Substitutions in a minibinder against a DUF4340 protein

The target was a DUF4340 domain-containing protein from a Deltaproteobacteria bacterium.

Target sequence: MTWWRATAYLGLFIGLTAYYVASEPGSGGSAPATPPPHAFLGVTSASVRTVSVQRGAVTLEAVRDGERWRVERPANVHVPSDLVAALVEQLAELPAVEVVDEHGESAAQFGLEPPEAHVTFMLADGRSVGVALGARNPAQTAAYGRVDGTTRVVLLGLNVLYYENLLTQAARPSNG

Starting minibinder: EEEEEEEEEIFIELYDFMMRIFRNFMKRLNALAQTASPKGAKLILLLQQQIFRMFWDFQIIFKEMRKMLKKKKKK

This is the structural model for those sequences.
Amino acid sequence: MTWWRATAYLGLFIGLTAYYVASEPGSGGSAPATPPPHAFLGVTSASVRTVSVQRGAVTLEAVRDGERWRVERPANVHVPSDLVAALVEQLAELPAVEVVDEHGESAAQFGLEPPEAHVTFMLADGRSVGVALGARNPAQTAAYGRVDGTTRVVLLGLNVLYYENLLTQAARPSNG
Amino acid sequence: EEEEEEEEEIFIELYDFMMRIFRNFMKRLNALAQTASPKGAKLILLLQQQIFRMFWDFQIIFKEMRKMLKKKKKK
């Protein structure tokens, strides 16, 4: 019954396109109450110059080029600039997060030794900020994470993992 | 041969445009979820999960279609 999924995807896509067109002339269809504080990483998305993402054998490296992102690695694979921007924004805009293990004693059972994925930002001031991504929690509502240089294990919203997965899939070679 | 490269460029531009729509829509959903009730925020997350699945499938289709276009560019 994949036909119903195809129909649902088409309807959703048409709806998203109509929403985008209708909201383009301004501050749009939804009014955010307050911009999220940048409490988790303490960075703004605008301050990020370089993004490195690794999941297994897949590595992506992108550099900010004006208002867009240029993907320098891998070569010969098209990775959309907006997908890089989405991951950067999602991580930079995270609010304060829940801590589940202050001392990191169970990091291996959380999928953090080694991590399932790793994201590194290089900032305009030369600082680097890295985040390890691990397994999902048992309730399947969040993913475990750890900031480089810290021991604590935190819970990150699944959207971080979803953006990372979309980005690394886009970066995966499609050898024919 | 120039026509095949123009087709690929238009296809890539369309794909990039769809990703821009995706990014902007997901940002607005994130903002809405911050002011929503716990039940409302959960529903927004479920919607976002379906949108992620849609774009995951779309990426697979994009890569397959691009492979077909590369085979047509053979000499």

Computation, not experiment, lies behind every structure and every effect on binding described here.

The first step changed Y to R at position 15, in the binder's first helix. This variant was predicted to be far less able to bind the target. Y15 had rested against the target's H78 and P80. Arginine kept the P80 contact and hydrogen-bonded to H78, but the binder shifted and its D16 lost its own hydrogen bond to H78. A flat aromatic ring probably suited these two ring-shaped residues better than a flexible, charged chain. The starting design remained the template, the best design so far and the basis for the next substitution.

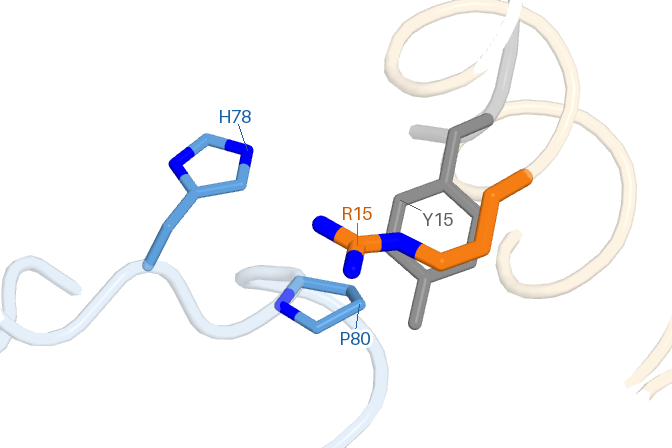
Y to R at position 15, with the old side chain in gray, the new one in orange and the target's H78 and P80 in blue. Only one of the repeated predictions is pictured each time, with dashes for its possible hydrogen bonds; the discussion ignores those that don't recur across predictions.

Carrying E to S at position 1, the binder was predicted to bind better than the template. This residue sat in a loop at the very start of the chain, and neither glutamate nor serine made a lasting contact with the target, so the contacts did not explain the gain. The S1 design became the template.

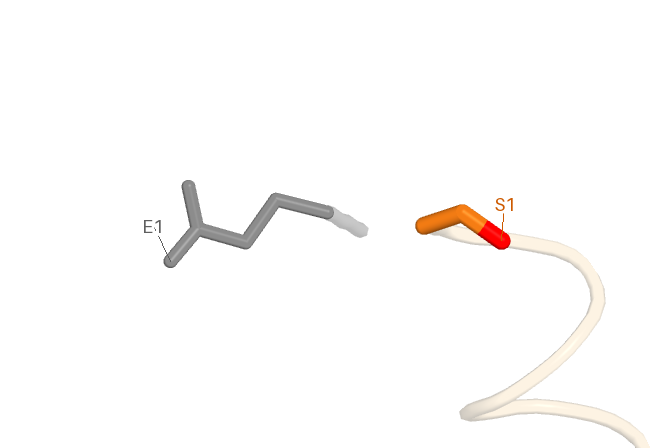
E to S at position 1, with no target residue near enough to be drawn.

The next step paired Q to Y at position 49 with R to E at position 53, both in the second helix. The computed result was essentially no change in binding. Tyrosine kept glutamine's contact with the target's Y162 and also reached L158. The binder's R53 had sat near the target's R5, and glutamate removed that pairing of positive charges without finding a steady partner. Both changes looked chemically sensible, but neither was kept.

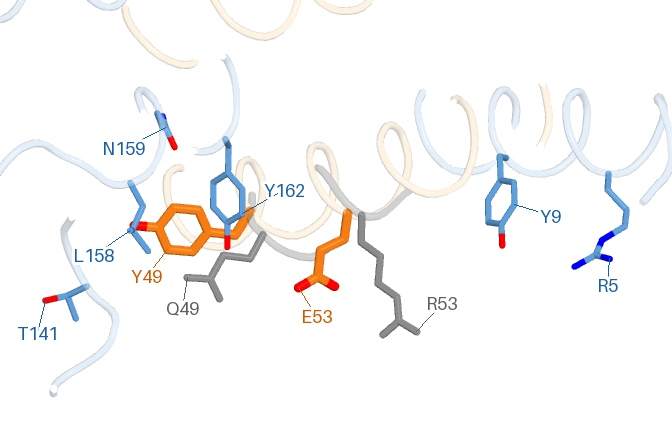
Q to Y at position 49 and R to E at position 53, with target residues including R5, L158 and Y162.

A variant with R to Q at position 23 and F to D at position 62 was expected to be much less able to bind. In the first helix, R23 had formed salt bridges with the target's D82 and E89, while F62, in the second, only grazed the target's H78. The variant could not be placed on the target with confidence. Losing a positive charge between two acids was a plausible cause, although the new aspartate could also have contributed. The pair was dropped.

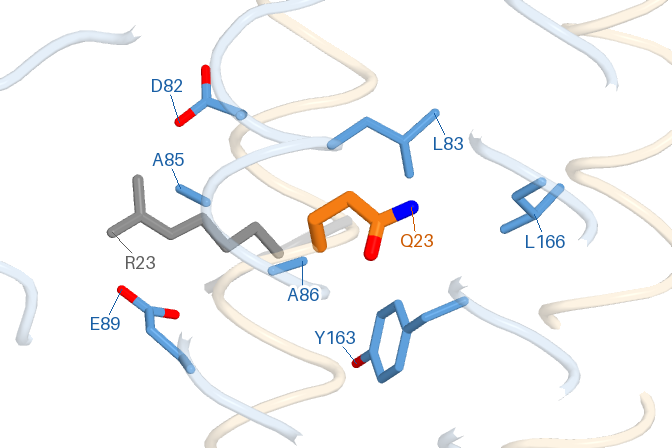
R to Q at position 23, laid onto the template's pose, with target residues including D82, A85 and E89.

With R to H at position 20 and I to T at position 21, the binder was modelled as binding about like the template. Histidine replaced a salt bridge to the target's D82 with a hydrogen bond, and removed a positive charge from beside the target's R68. I21 had nestled against the target's L16, T17 and Y20, whereas the smaller threonine only brushed T17. That lost packing had surprisingly little apparent cost, but the template stayed as it was.

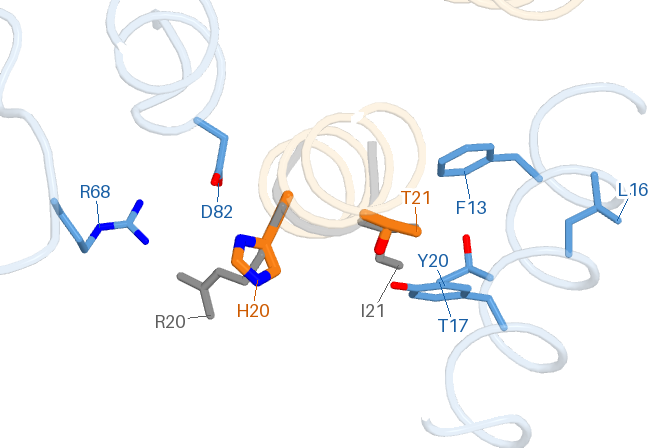
R to H at position 20 and I to T at position 21, with target residues including L16, T17, Y20, R68 and D82.

Taking on R to H at position 20 alone also brought no real change in predicted binding. Histidine again lay against the target's D82 and hydrogen-bonded to it. Arginine had been attracted to D82 but presumably repelled by the target's R68, so giving up both may have been an even trade. R20 stayed.

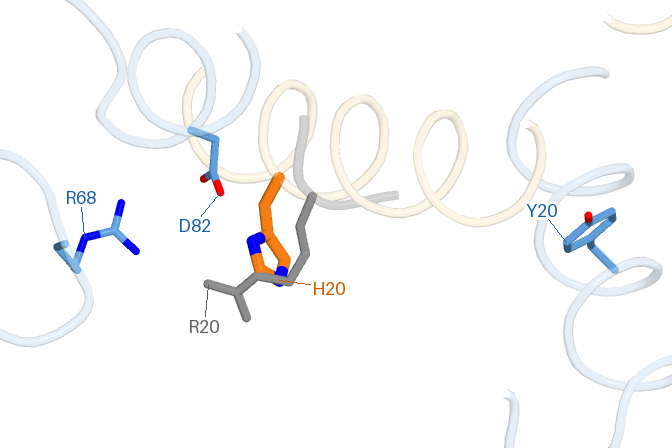
R to H at position 20, with the target's Y20, R68 and D82.

Changing N to M at position 24, in the first helix, was predicted to leave the binder about as able to bind as before. Asparagine had leaned on the target's Y20, while methionine made only a glancing contact with the target's G28. The Y20 contact therefore seemed dispensable, and the substitution was not adopted.

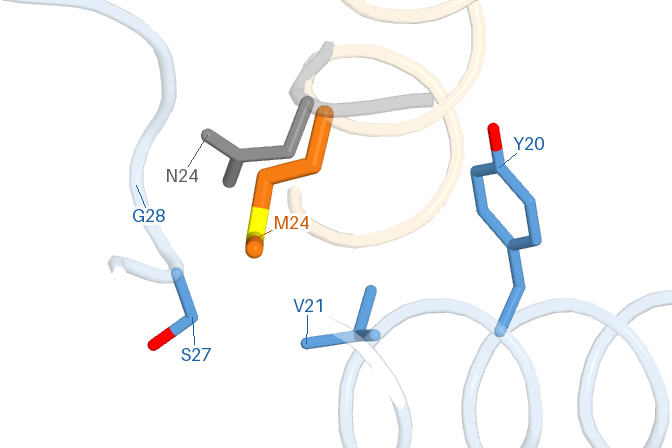
N to M at position 24, with the target's Y20, V21, S27 and G28.

Carrying Y to Q at position 15 and M to Q at position 18, the binder was computed to bind far worse than the template. Q18 still lay against the target's F13, as methionine had, but Q15 hardly reached H78 and P80. Farther away, the binder's Q48 and Q59 lost hydrogen bonds to the target's N159 and L166 backbone, respectively. The result fitted a preference for a ring at position 15, though a polar side chain beside F13 may have shared the blame. Neither substitution was kept.

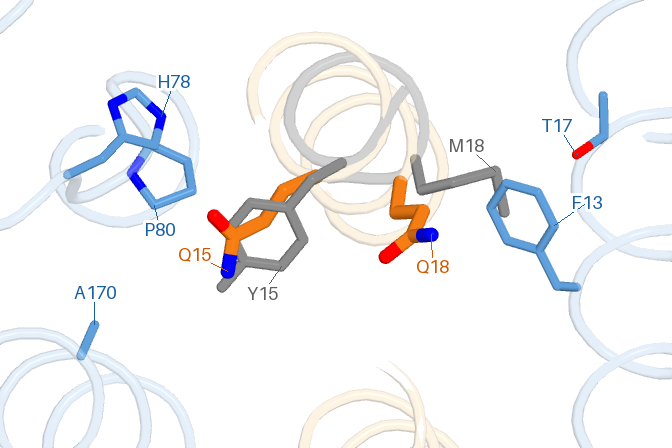
Y to Q at position 15 and M to Q at position 18, with target residues including F13, H78 and P80.

When the first helix took on F to W at position 22 and N to F at position 24, the result was a large predicted loss of binding. F22 had touched the target's Y163 and L166, and tryptophan held only Y163, adding a hydrogen bond to it. F24 spread across the target's Y19, Y20 and S23, where asparagine had met only Y20. The binder shifted, however, and its Y15 came off the target's H78. The extra bulk may have disturbed the wider fit, and both substitutions were discarded.

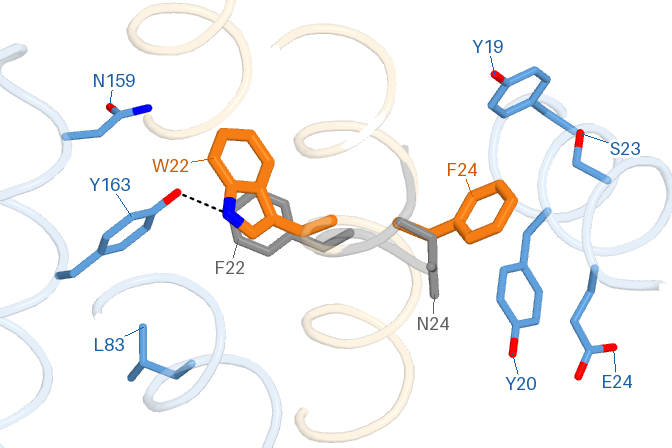
F to W at position 22 and N to F at position 24, with target residues including Y19, Y20, S23 and Y163.

The variant with M to Y at position 54, in the second helix, was expected to bind about as well as the template. Both side chains sat against the target's Y9 and L12, suggesting that this hydrophobic patch had room for a ring but no need of one. M54 remained.

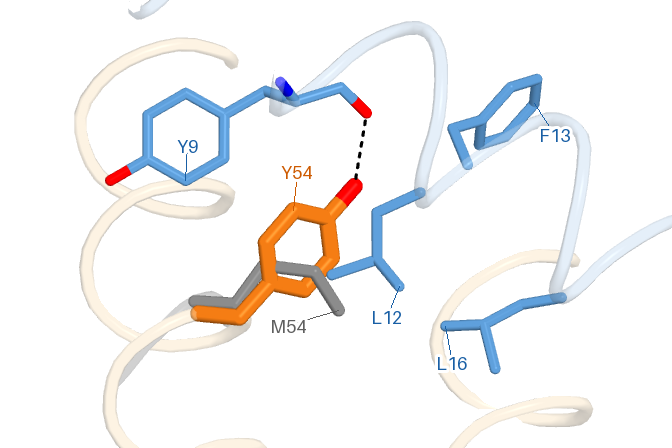
M to Y at position 54, with the target's Y9, L12, F13 and L16.

With D to L at position 16, in the first helix, the binder was predicted to bind far worse than the template. Aspartate had hydrogen-bonded to the target's H78, which a leucine side chain cannot do. No reliable pose emerged for the variant, so its contacts were unknown, but the loss suggested that this site needed a polar partner. D16 was retained.

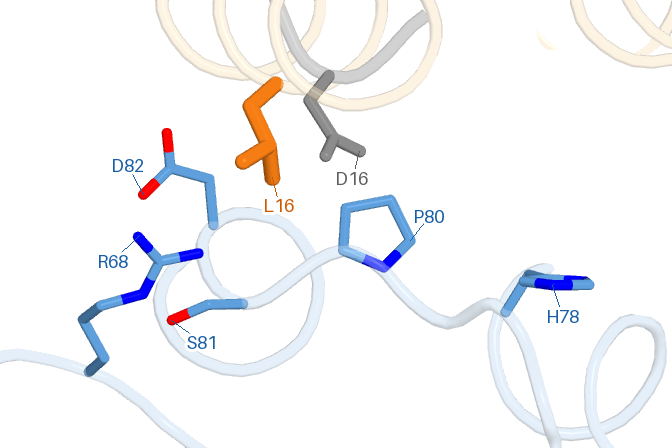
D to L at position 16, with target residues including R68, H78 and P80.

Combining F to Y at position 17 with K to N at position 27 produced little change in modelled binding. F17 had touched the target's T17 and Y20, and tyrosine kept only Y20. Farther along the first helix, asparagine turned lysine's salt bridge with the target's E89 into a hydrogen bond. Each position kept a partner, which may explain the tolerance. The template was unchanged.

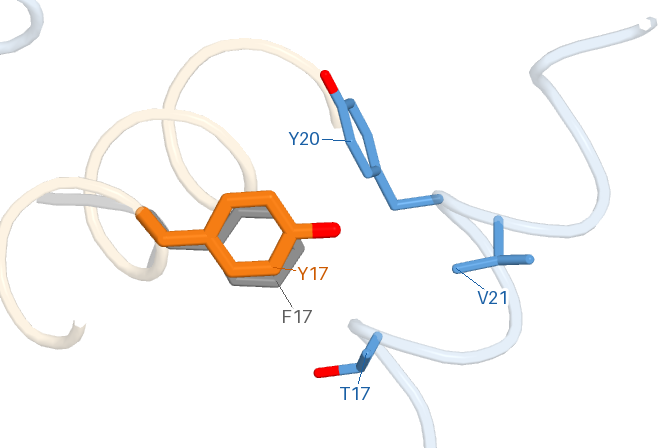
F to Y at position 17, with the target's T17, Y20 and V21.

The variant with D to N at position 16 and M to V at position 54 was predicted to be about as able to bind as the template. Valine covered the target's Y9 and L12, as methionine had, and asparagine preserved the hydrogen bond to the target's H78. Set beside the leucine result, this suggested that position 16 depended on hydrogen bonding more than on negative charge. The pair was not carried forward.

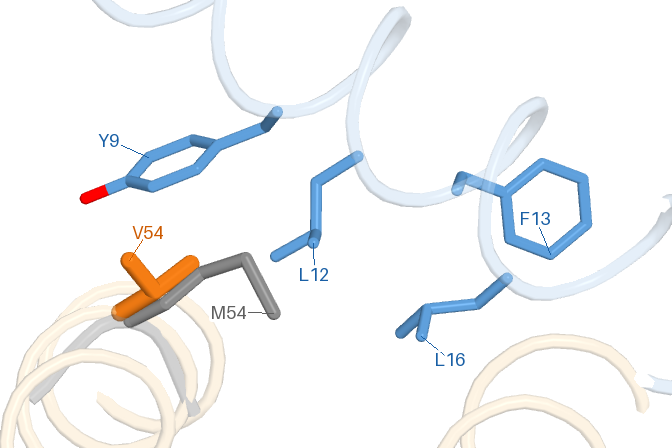
M to V at position 54, with the target's Y9, L12, F13 and L16.

Carrying F to M at position 55 and K to Q at position 63, both in the second helix, the binder was computed to bind better than the template. F55 had only skimmed the target's L16 and L166, whereas methionine settled against L166. K63 had hydrogen-bonded to the backbone of the target's R172, and glutamine bonded to Q169 instead. The binder's K70 also gained a hydrogen bond to the target's G176 backbone, while its F22 lost contact with Y163 and L166. A flexible hydrophobic chain may have fitted better than a rigid ring, and two glutamine amides can pair well, but neither substitution was tested alone. This design became the template.

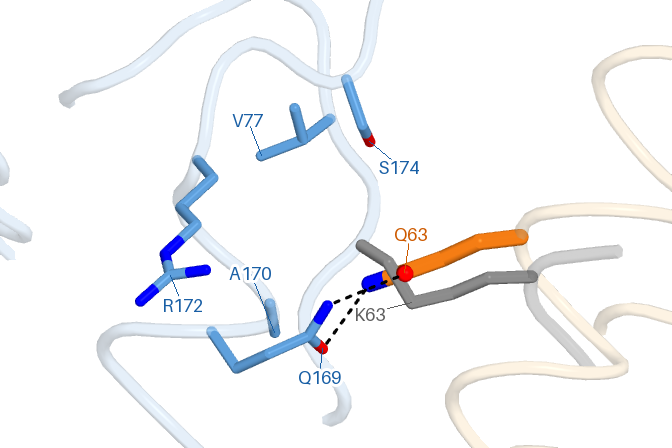
K to Q at position 63, with target residues including Q169, A170 and R172.

Adding M to I at position 26 and Q to K at position 48 made no appreciable difference to predicted binding. In the first helix, isoleucine stayed at the fringe of the target's N159 and Y163, like methionine. In the second, lysine gave up glutamine's hydrogen bond to N159, but the binder's N30 switched from the target's Q90 to N159, perhaps compensating. Neither was adopted.

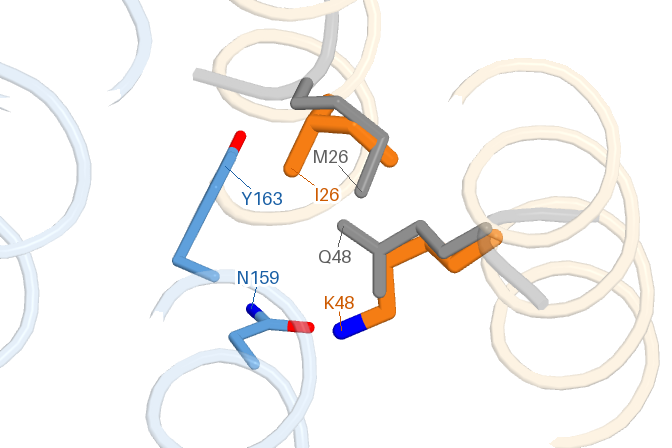
M to I at position 26 and Q to K at position 48, with the target's N159 and Y163.

Changing Q to N at position 49 was expected to leave the binder about equally able to bind. The shorter amide hydrogen-bonded to the target's Y162 instead of lying against it. Nearby, the binder's Q48 and F52 let go of the target's N159 while its N30 picked it up. These exchanges seemed to balance out, and Q49 stayed.

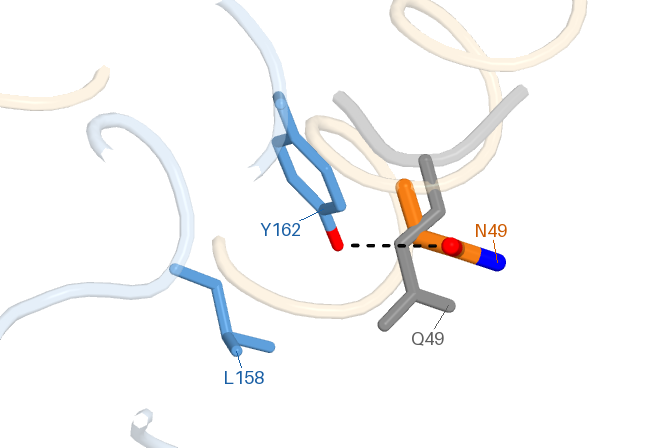
Q to N at position 49, with the target's L158 and Y162.

With I to K at position 51 and K to E at position 67, the binder was predicted to bind much worse than the template. Both sat in the second helix, where I51 had no stable target contact and K67 only brushed the target's S174 and N175. The variant had no dependable pose, and the old contacts did not explain the loss. Replacing a hydrophobic residue with a charged one might have unsettled the binder's own fold, but that could not be separated from the charge reversal. The pair was rejected.

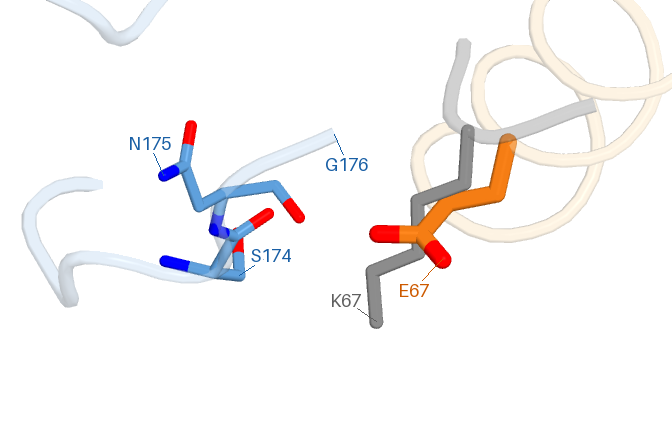
K to E at position 67, laid onto the template's pose, with the target's S174, N175 and G176.

The best design overall carried E to S at position 1, F to M at position 55 and K to Q at position 63. It was predicted to bind far better than the starting design, with a confidently modelled interface.

Final sequence: SEEEEEEEEIFIELYDFMMRIFRNFMKRLNALAQTASPKGAKLILLLQQQIFRMMWDFQIIFQEMRKMLKKKKKK

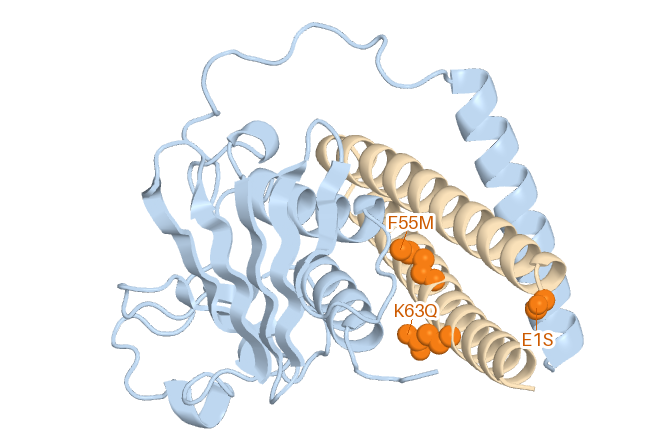
The final complex, with the target in pale blue, the binder in pale orange and the side chains that differ from the start as orange spheres.

On the binder's first helix, the predictions favored an aromatic ring at position 15 against the target's H78 and P80, and a hydrogen-bonding D or N at position 16 for H78. They also appeared to favor a positive R23 between the target's D82 and E89, though that evidence came from a paired substitution. The binder's M18, I21, F22 and F25 covered the target's hydrophobic stretch from F13 to Y20.

On the second helix, the favored design gathered F52, M55 and W56 around the target's L166, with Q59 and Q63 hydrogen-bonding to Q169. M55 and Q63 were supported only as a pair, and positions 52, 56 and 59 were never varied. Binder positions 20, 49 and 54 tolerated alternatives, and serine was preferred at position 1 for no visible reason. The predictions argued against replacing Y15 with a flexible polar chain, putting leucine at position 16, or enlarging positions 22 and 24 together. They also disfavored Q23 with D62, and K51 with E67, even though positions 51 and 67 hardly met the target.